# Minibinder variants against formylmethanofuran dehydrogenase subunit C

The target was molybdenum-containing formylmethanofuran dehydrogenase 1 subunit C from Methanosarcinaceae.

Target sequence: MGFGQFLTEPEFKLIIVTHRDVFQNTAQENSRFGEQYAERSSVIRLDKDDMKKMGVKAGDLVVAKNASGRVVLKAESSTLEQSHPGTAFMINGPWANALVAADTGGTGVPAFKNIEVMLSRSKGEKVTSLAELI

Starting minibinder sequence: HNRRRIVRRVPESELEEGLRSAIEEALSSIISVMQKGGEIPDDRMRVRKEGDYYIIEIEIIFRDAYNN

Predicted structure:
């Protein structure tokens, strides 16, 4: 018998900073980059200490949600040497855009945005498909 | 206003690593500003080929805590 506390996964507040994909500005003519772009764009990179607090391992699925939307993402560890608790990174793309209010495409909009979300571990769900994000 | 410019010159075999490294350096600068409560800076990223090398340039324009 538990103490009647949470019956759902705990939620953690984070800020997602988005950035361009490594390959967006290259002159590569590679039809495969579309599938690899979708794979990279559905990843959230978390601070290692935050992963410990959340009970999340690399490869685990997580839910990010706010007033604008909800997506299921694959969690990976941050590659930055600098720790950044409370901040996570995602590539610009349909997954991150589902969490942003409609005003996202203005001229001169920085490639680096901040998106407030609640993050929790996913149970049984799979990464949100591109078709669901349209 | 305060500007930071990140430039990499890499051969094609190192392009992916060069882009990752440059983006990571830019993100570290952005994190530092955000941790001080600063506004997200403006940015521009360009990649061009010059002969056998690629030039990666990211310019970040800070408008808050460091622009006194």
């Amino acid at each position: 018998m538990g103490f009647g506390q949470f019956l759902t996964e705990p939620e953690f507040k984070l800020i997602i900073v988005t950035h361009r994909d490594v390959f967006q500005n290259t002159a590569q003519e590679n039809s495969r980059f579309g599938e690899q772009y979708a794979e990279r764009s559905s990843v959230i990179r978390l601070d290692k200490d935050d992963m410990k607090k959340m009970g999340v391992k690399a490869g685990d699925l997580v839910v990010a949600k706010n007033a604008s939307g909800r997506v299921v993402l694959k969690a990976e560890s941050s590659t930055l040497e600098q720790s950044h608790p409370g901040t996570a990174f995602m590539i610009n793309g349909p997954w991150a855009n589902a969490l942003v209010a409609a005003d996202t495409g203005g001229t001169g909009v920085p490639a680096f945005k901040n998106i407030e979300v609640m993050l929790s571990r996913s149970k049984g769900e799979k990464v949100t498909s591109l078709a669901e994000l349209i | 206003h305060n500007r930071r410019r990140i430039v990499r010159r890499v051969p094609e075999s190192e392009l992916e690593e060069g882009l990752r490294s440059a983006i990571e350096e830019a993100l570290s600068s952005i994190i530092s500003v955000m941790q001080k409560g600063g506004e997200i800076p403006d940015d521009r990223m360009r990649v061009r080929k010059e002969g056998d090398y690629y030039i990666i340039e990211i310019e970040i324009i800070f408008r808050d805590a460091y622009n006194n």

All structures and binding outcomes described here were predicted computationally, and none was measured.

## Step 1: R20V

R20V, in helix 1 of the binder, was disfavored by the calculation. The arginine had only grazed target V22, yet the valine variant could not be placed reliably on the target. That contact explained little, although a β-branched residue may have suited the helix less well.

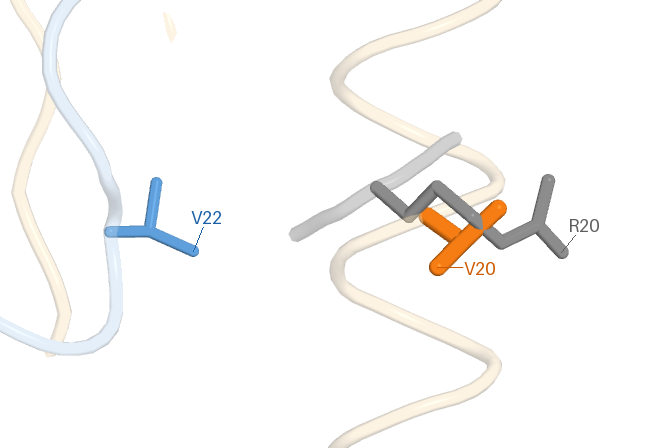
R20V beside target V22, with the old side chain in gray, the new one in orange and the target residue in blue. Dashes in these pictures mark polar contacts in a single prediction; only those that persist from model to model count as bonds in the text.

## Step 2: N67R

The loop substitution N67R left predicted binding essentially unchanged. Neither side chain held a steady contact with the target, so the added charge presumably had no partner there. The starting design remained the parent.

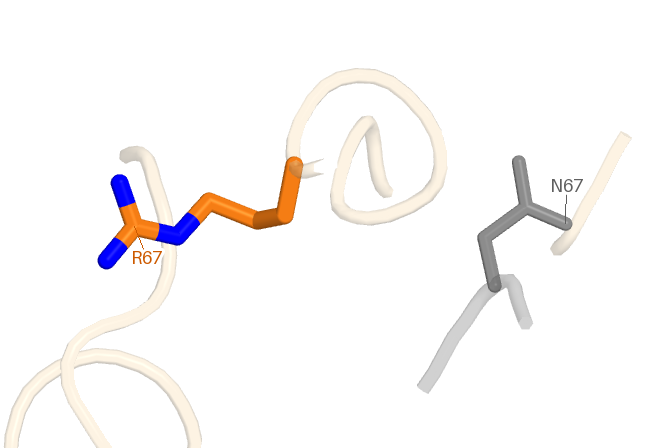
N67R, with the old binder overlaid on the new pose and no target residue near enough to draw.

## Step 3: L19G and M45V

Combining L19G in helix 1 with M45V in strand 2 produced a large predicted gain, and the variant became the parent. Glycine gave up most of the leucine's contact with target V22, whereas valine packed against target R20 and V22, where methionine had made no lasting contact.

Elsewhere, binder I40 reached target V17, and binder D43 gained packing with target H19 and a hydrogen bond to the backbone of target R20. The smaller side chains may have let strand 2 settle closer, but their contributions could not be separated.

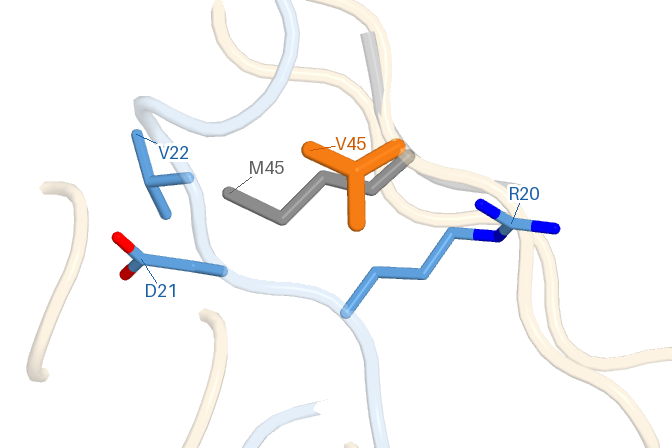
M45V with target R20, D21 and V22, the old binder overlaid on the new pose.

## Step 4: E16H and I23G

With E16H and I23G in helix 1, the variant was a far poorer predicted binder. The glutamate had rested on target F23 and the isoleucine on target V22, and without them no dependable pose emerged. Glycine removed a hydrophobic side chain and may have loosened the helix, though E16H could also have contributed.

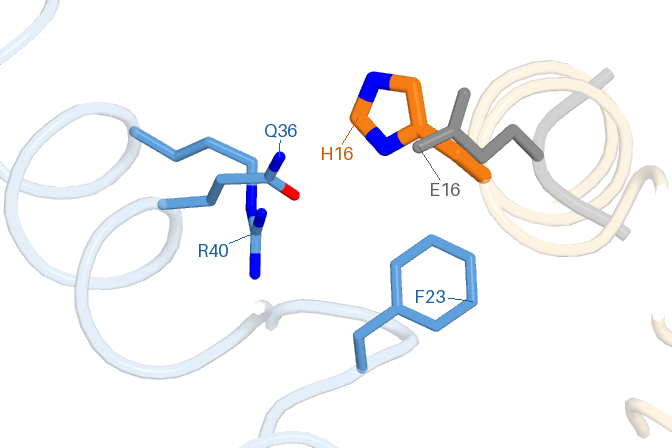
E16H with target F23, Q36 and R40.

## Step 5: V47L and R63Q

V47L in strand 2, paired with R63Q in strand 3, was computed to be unfavorable. Leucine kept the valine's contact with target V22 and extended to target T26, but glutamine lost the arginine's packing on target P110. Binder D43 also parted from target H19. Either the added bulk or the lost arginine contact could have been responsible.

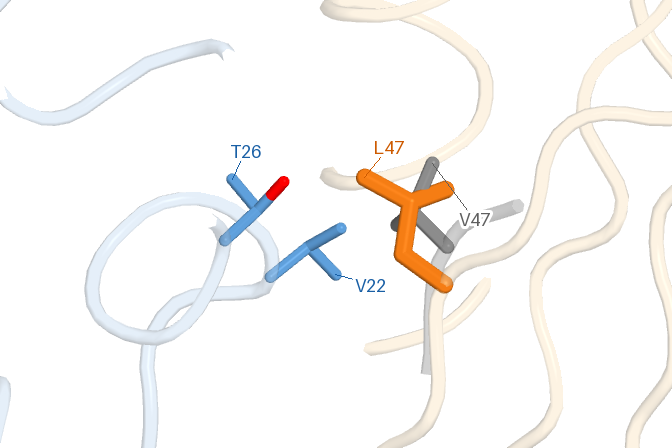
V47L with target V22 and T26.

## Step 6: I23E

I23E in helix 1 caused a large predicted loss. Isoleucine had packed against target V22, whereas the glutamate variant had no well-defined position on the target. A carboxylate, which is costly to remove from water, was probably a poor partner for that nonpolar side chain.

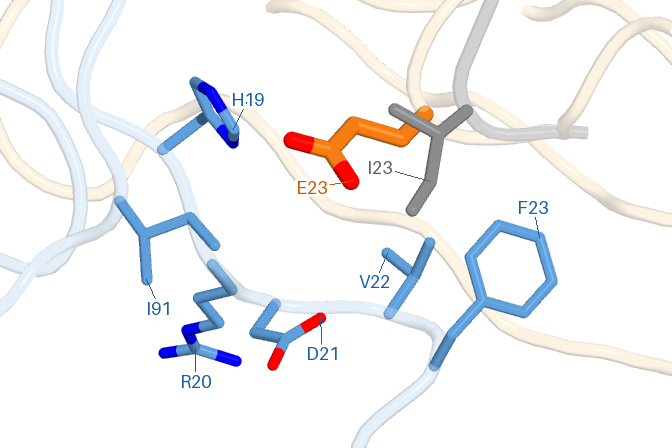
I23E with target H19, R20, D21, V22, F23 and I91.

## Step 7: I40N

The strand 2 substitution I40N was strongly disfavored by the calculation. Isoleucine had lain against target V17, K113 and N114, and with asparagine the binder's placement became uncertain. Because the two side chains are broadly similar in size, the result suggested a need for nonpolar surface or for the strand preference of a β-branched residue.

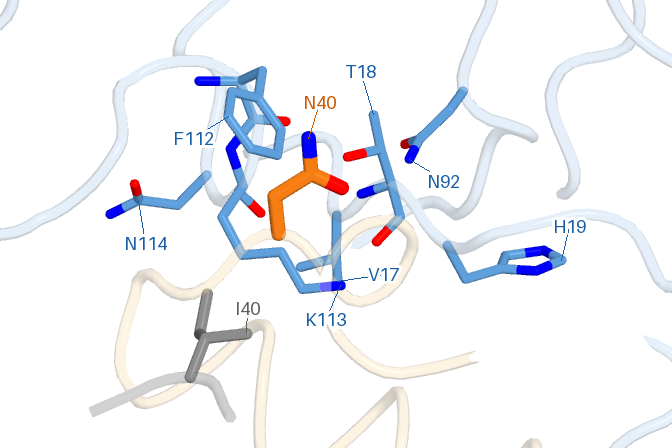
I40N overlaid on the parent's pose, with target residues including V17, K113 and N114.

## Step 8: G19L and R63K

When G19L in helix 1 was combined with R63K in strand 3, the modelled interface deteriorated sharply. Leucine packed on target V22, which glycine had only brushed, and lysine did not keep the arginine's contact with target P110.

The pose shifted, bringing binder I30 and D43 against target F112. Binder D43 lost its packing with target H19, its hydrogen bond to the target R20 backbone and its salt bridge to target K113. This partial reversal of step 3 suggested that bulk at binder position 19 displaced strand 2, although R63K was not excluded as a cause.

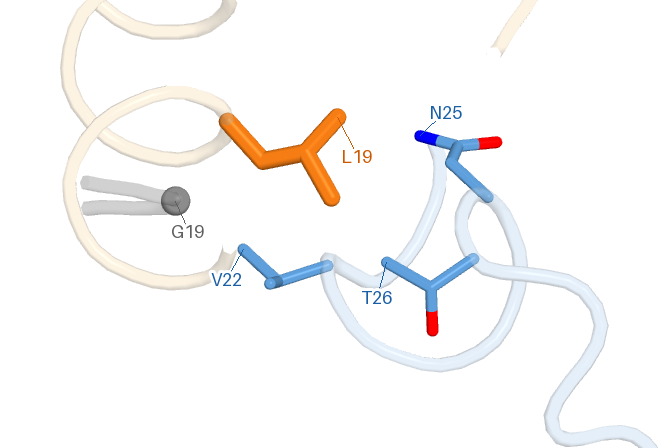
G19L with target V22, N25 and T26.

## Step 9: I31L

I31L in helix 1 was favored by the calculation and carried forward. Isoleucine had contacted target L80, Q82, H84 and F89, while leucine retained only Q82 and H84, so the contacts did not account for the gain. Leucine's greater helix propensity was one possible reason.

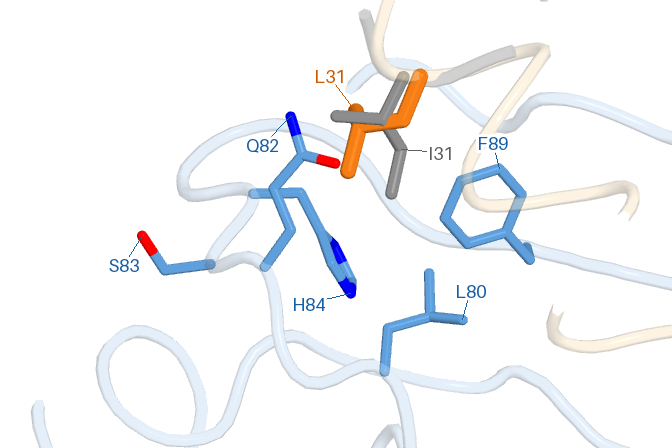
I31L with target L80, Q82, S83, H84 and F89.

## Step 10: I40T and D42Y

Together, I40T and D42Y in strand 2 gave a much poorer predicted binder, with no reliable pose. In the parent, the isoleucine had packed against target V17, K113 and N114, and the aspartate had lightly touched K113. Threonine kept the β-branch but added polarity, while tyrosine exchanged a negative charge for a large ring. Either could have disturbed the strand's fit.

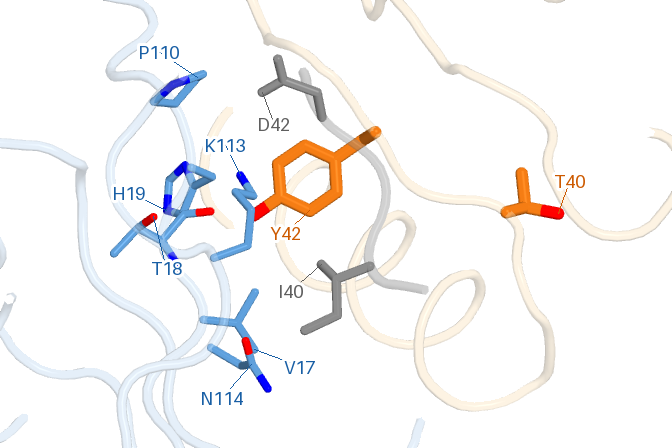
I40T and D42Y overlaid on the parent's pose, with target residues including V17, P110, K113 and N114.

## Step 11: I23E

I23E, now made in the parent carrying L31, was computed to be highly unfavorable. In place of the isoleucine's packing on target V22, glutamate contacted and hydrogen-bonded to target H19, but lay near the negative charge of target D21. Binder V47 also lost a contact with target T26. Repulsion and lost hydrophobic packing probably outweighed the new hydrogen bond.

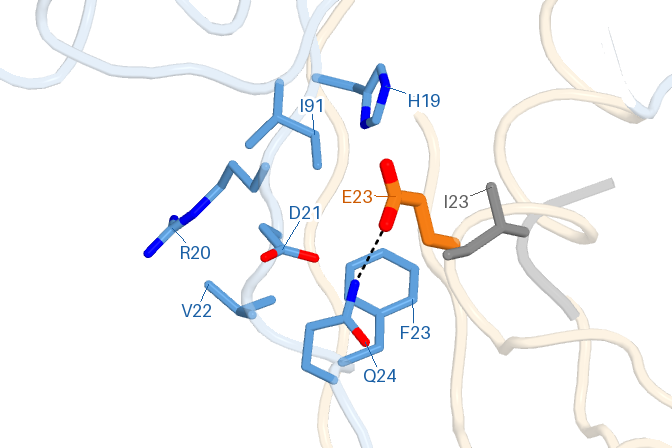
I23E with target residues including H19, D21 and V22.

## Step 12: L27N

The helix 1 substitution L27N led to a predicted loss. Asparagine met the same target residues as leucine, H19, L80 and F89, and binder I23 gained contact with target H19. The cost therefore seemed to lie in chemistry, since a polar amide suits a largely hydrophobic patch, and a helix, less well than leucine.

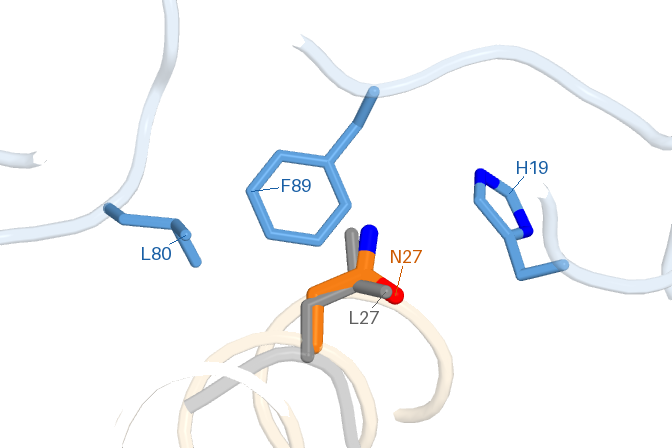
L27N with target H19, L80 and F89.

## Step 13: L31H

L31H in helix 1 was heavily disfavored by the calculation. Leucine had sat against target Q82 and H84, but the histidine variant could not be positioned with confidence. Although those neighbors were polar, the site apparently accommodated an aliphatic side chain better than a rigid, polar ring.

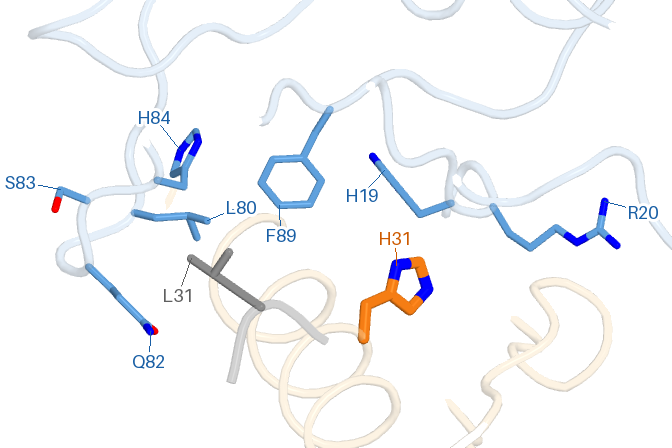
L31H overlaid on the parent's pose, with target residues including Q82, H84 and F89.

## Step 14: D42E

D42E in strand 2 resulted in a large predicted loss. Aspartate had made marginal contact with target K113, and glutamate made no persistent contact at all. With the charge preserved and only a methylene group added, the contacts did not explain the size of the effect.

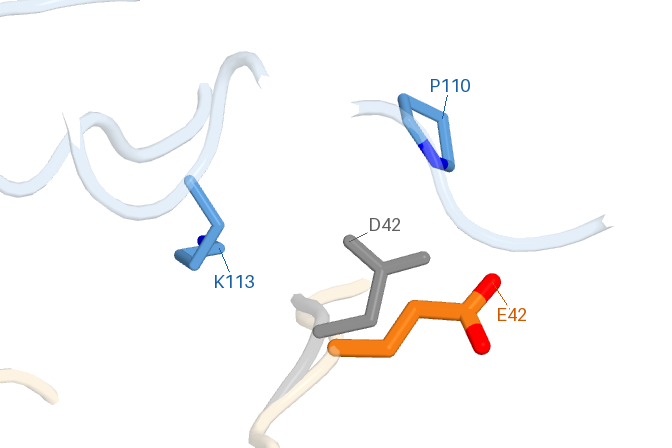
D42E with target P110 and K113.

## Step 15: L31V and D42S

With L31V in helix 1 and D42S in strand 2, the modelled interface deteriorated markedly. Valine kept the leucine's contacts with target Q82 and H84 and added target F89, while serine, like aspartate, only grazed target K113. Binder S32 gained a hydrogen bond to target Q82. These contacts offered no reason for the loss, which may have reflected valine's low helix propensity, removal of the aspartate, or both.

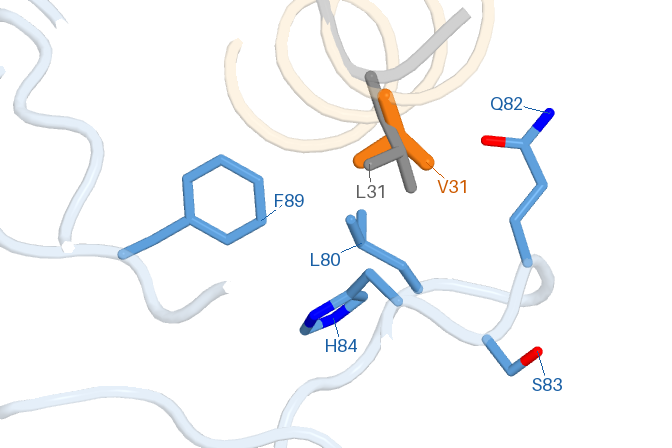
L31V with target L80, Q82, S83, H84 and F89.

## Step 16: P41L

P41L in strand 2 yielded a better predicted binder, which became the parent. Proline had skimmed target K113, and leucine touched target P110 just as lightly, while binder I40 lost its contacts with target V17 and N114. Direct packing thus did not explain the gain. Replacing proline may have allowed a more regular strand backbone.

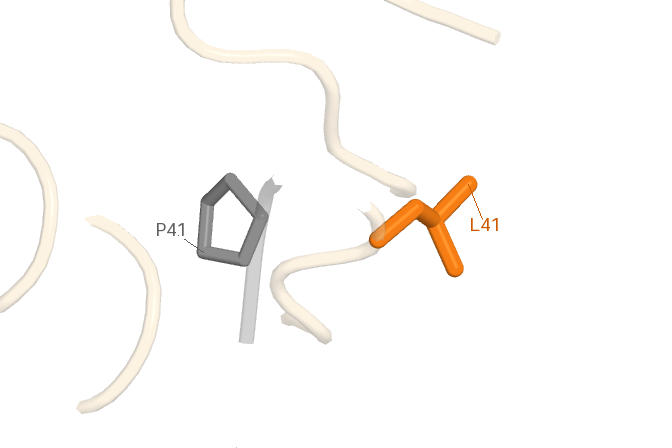
P41L, with the old binder overlaid on the new pose and no target residue within drawing range.

## Step 17: M34W and I40D

The pairing of M34W in helix 1 with I40D in strand 2 was computed to be very unfavorable. Methionine had packed against target V17 and isoleucine against target K113, and the variant had no trustworthy pose. Tryptophan may have been too bulky, and aspartate may have shared the drawbacks of asparagine in step 7, despite the nearby lysine.

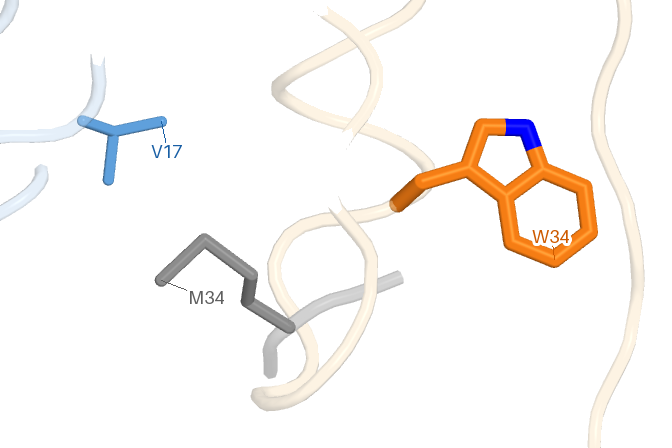
M34W overlaid on the parent's pose, with target V17.

## Step 18: I40V

I40V in strand 2 was computed to be roughly neutral, and the parent was retained. Valine packed on target K113 as isoleucine had, and the backbone of binder D43 gained a hydrogen bond to target R20. A smaller side chain appeared acceptable when it remained nonpolar and β-branched.

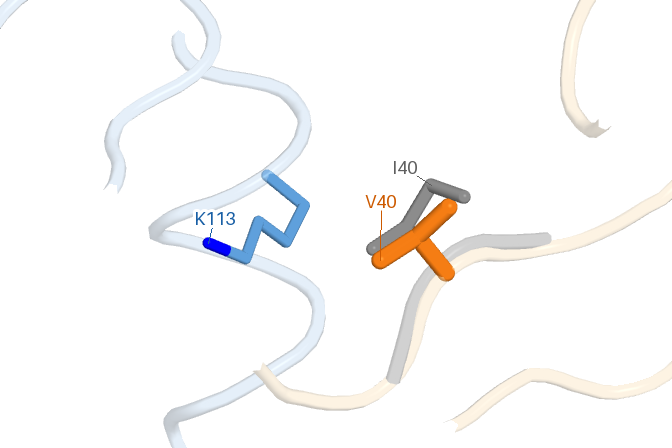
I40V with target K113.

## Final design and target preferences

The best design was the step 16 variant, which carried L19G, I31L, P41L and M45V. It was a far better predicted binder than the starting design, and its interface was modelled with confidence.

Final sequence: HNRRRIVRRVPESELEEGGRSAIEEALSSILSVMQKGGEILDDRVRVRKEGDYYIIEIEIIFRDAYNN

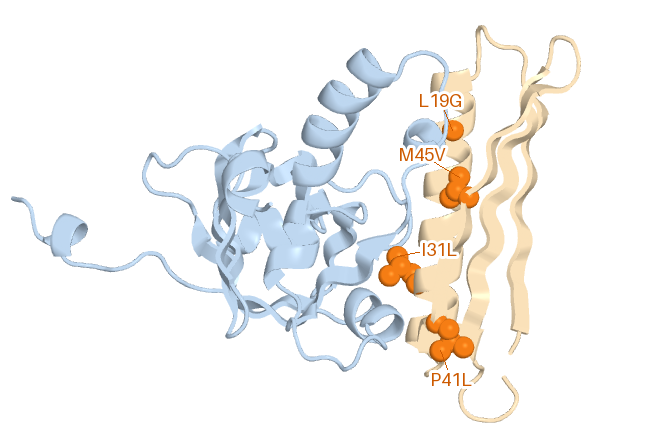
The final complex, with the target in pale blue, the binder in pale orange and side chains that differ from the start as orange spheres.

The predictions favored aliphatic packing around target V22, supplied by binder I23, V45, V47 and I56, with binder L15 on the neighboring target F23. Glycine at binder position 19 and valine at 45 were favored as a pair. Leucine was preferred at binder position 27, against target H19, L80 and F89, and at position 31, which in the final model met target Q82, H84 and F89. Binder position 40 accepted isoleucine or valine against target K113, and leucine was favored over proline at position 41.

Among the polar contacts, binder D43 hydrogen-bonded to the target R20 backbone and formed a salt bridge with target K113, while binder E24 and Q35 hydrogen-bonded to target T79 and Q82, respectively. None of these was varied, and binder M34, on target V17, was never varied alone.

The predictions disfavored a negative charge at binder position 23 and the polar replacements tested at positions 27, 31 and 40, even where contacts persisted or a hydrogen bond was added. They also favored keeping binder R20 and D42, although both made little direct contact with the target.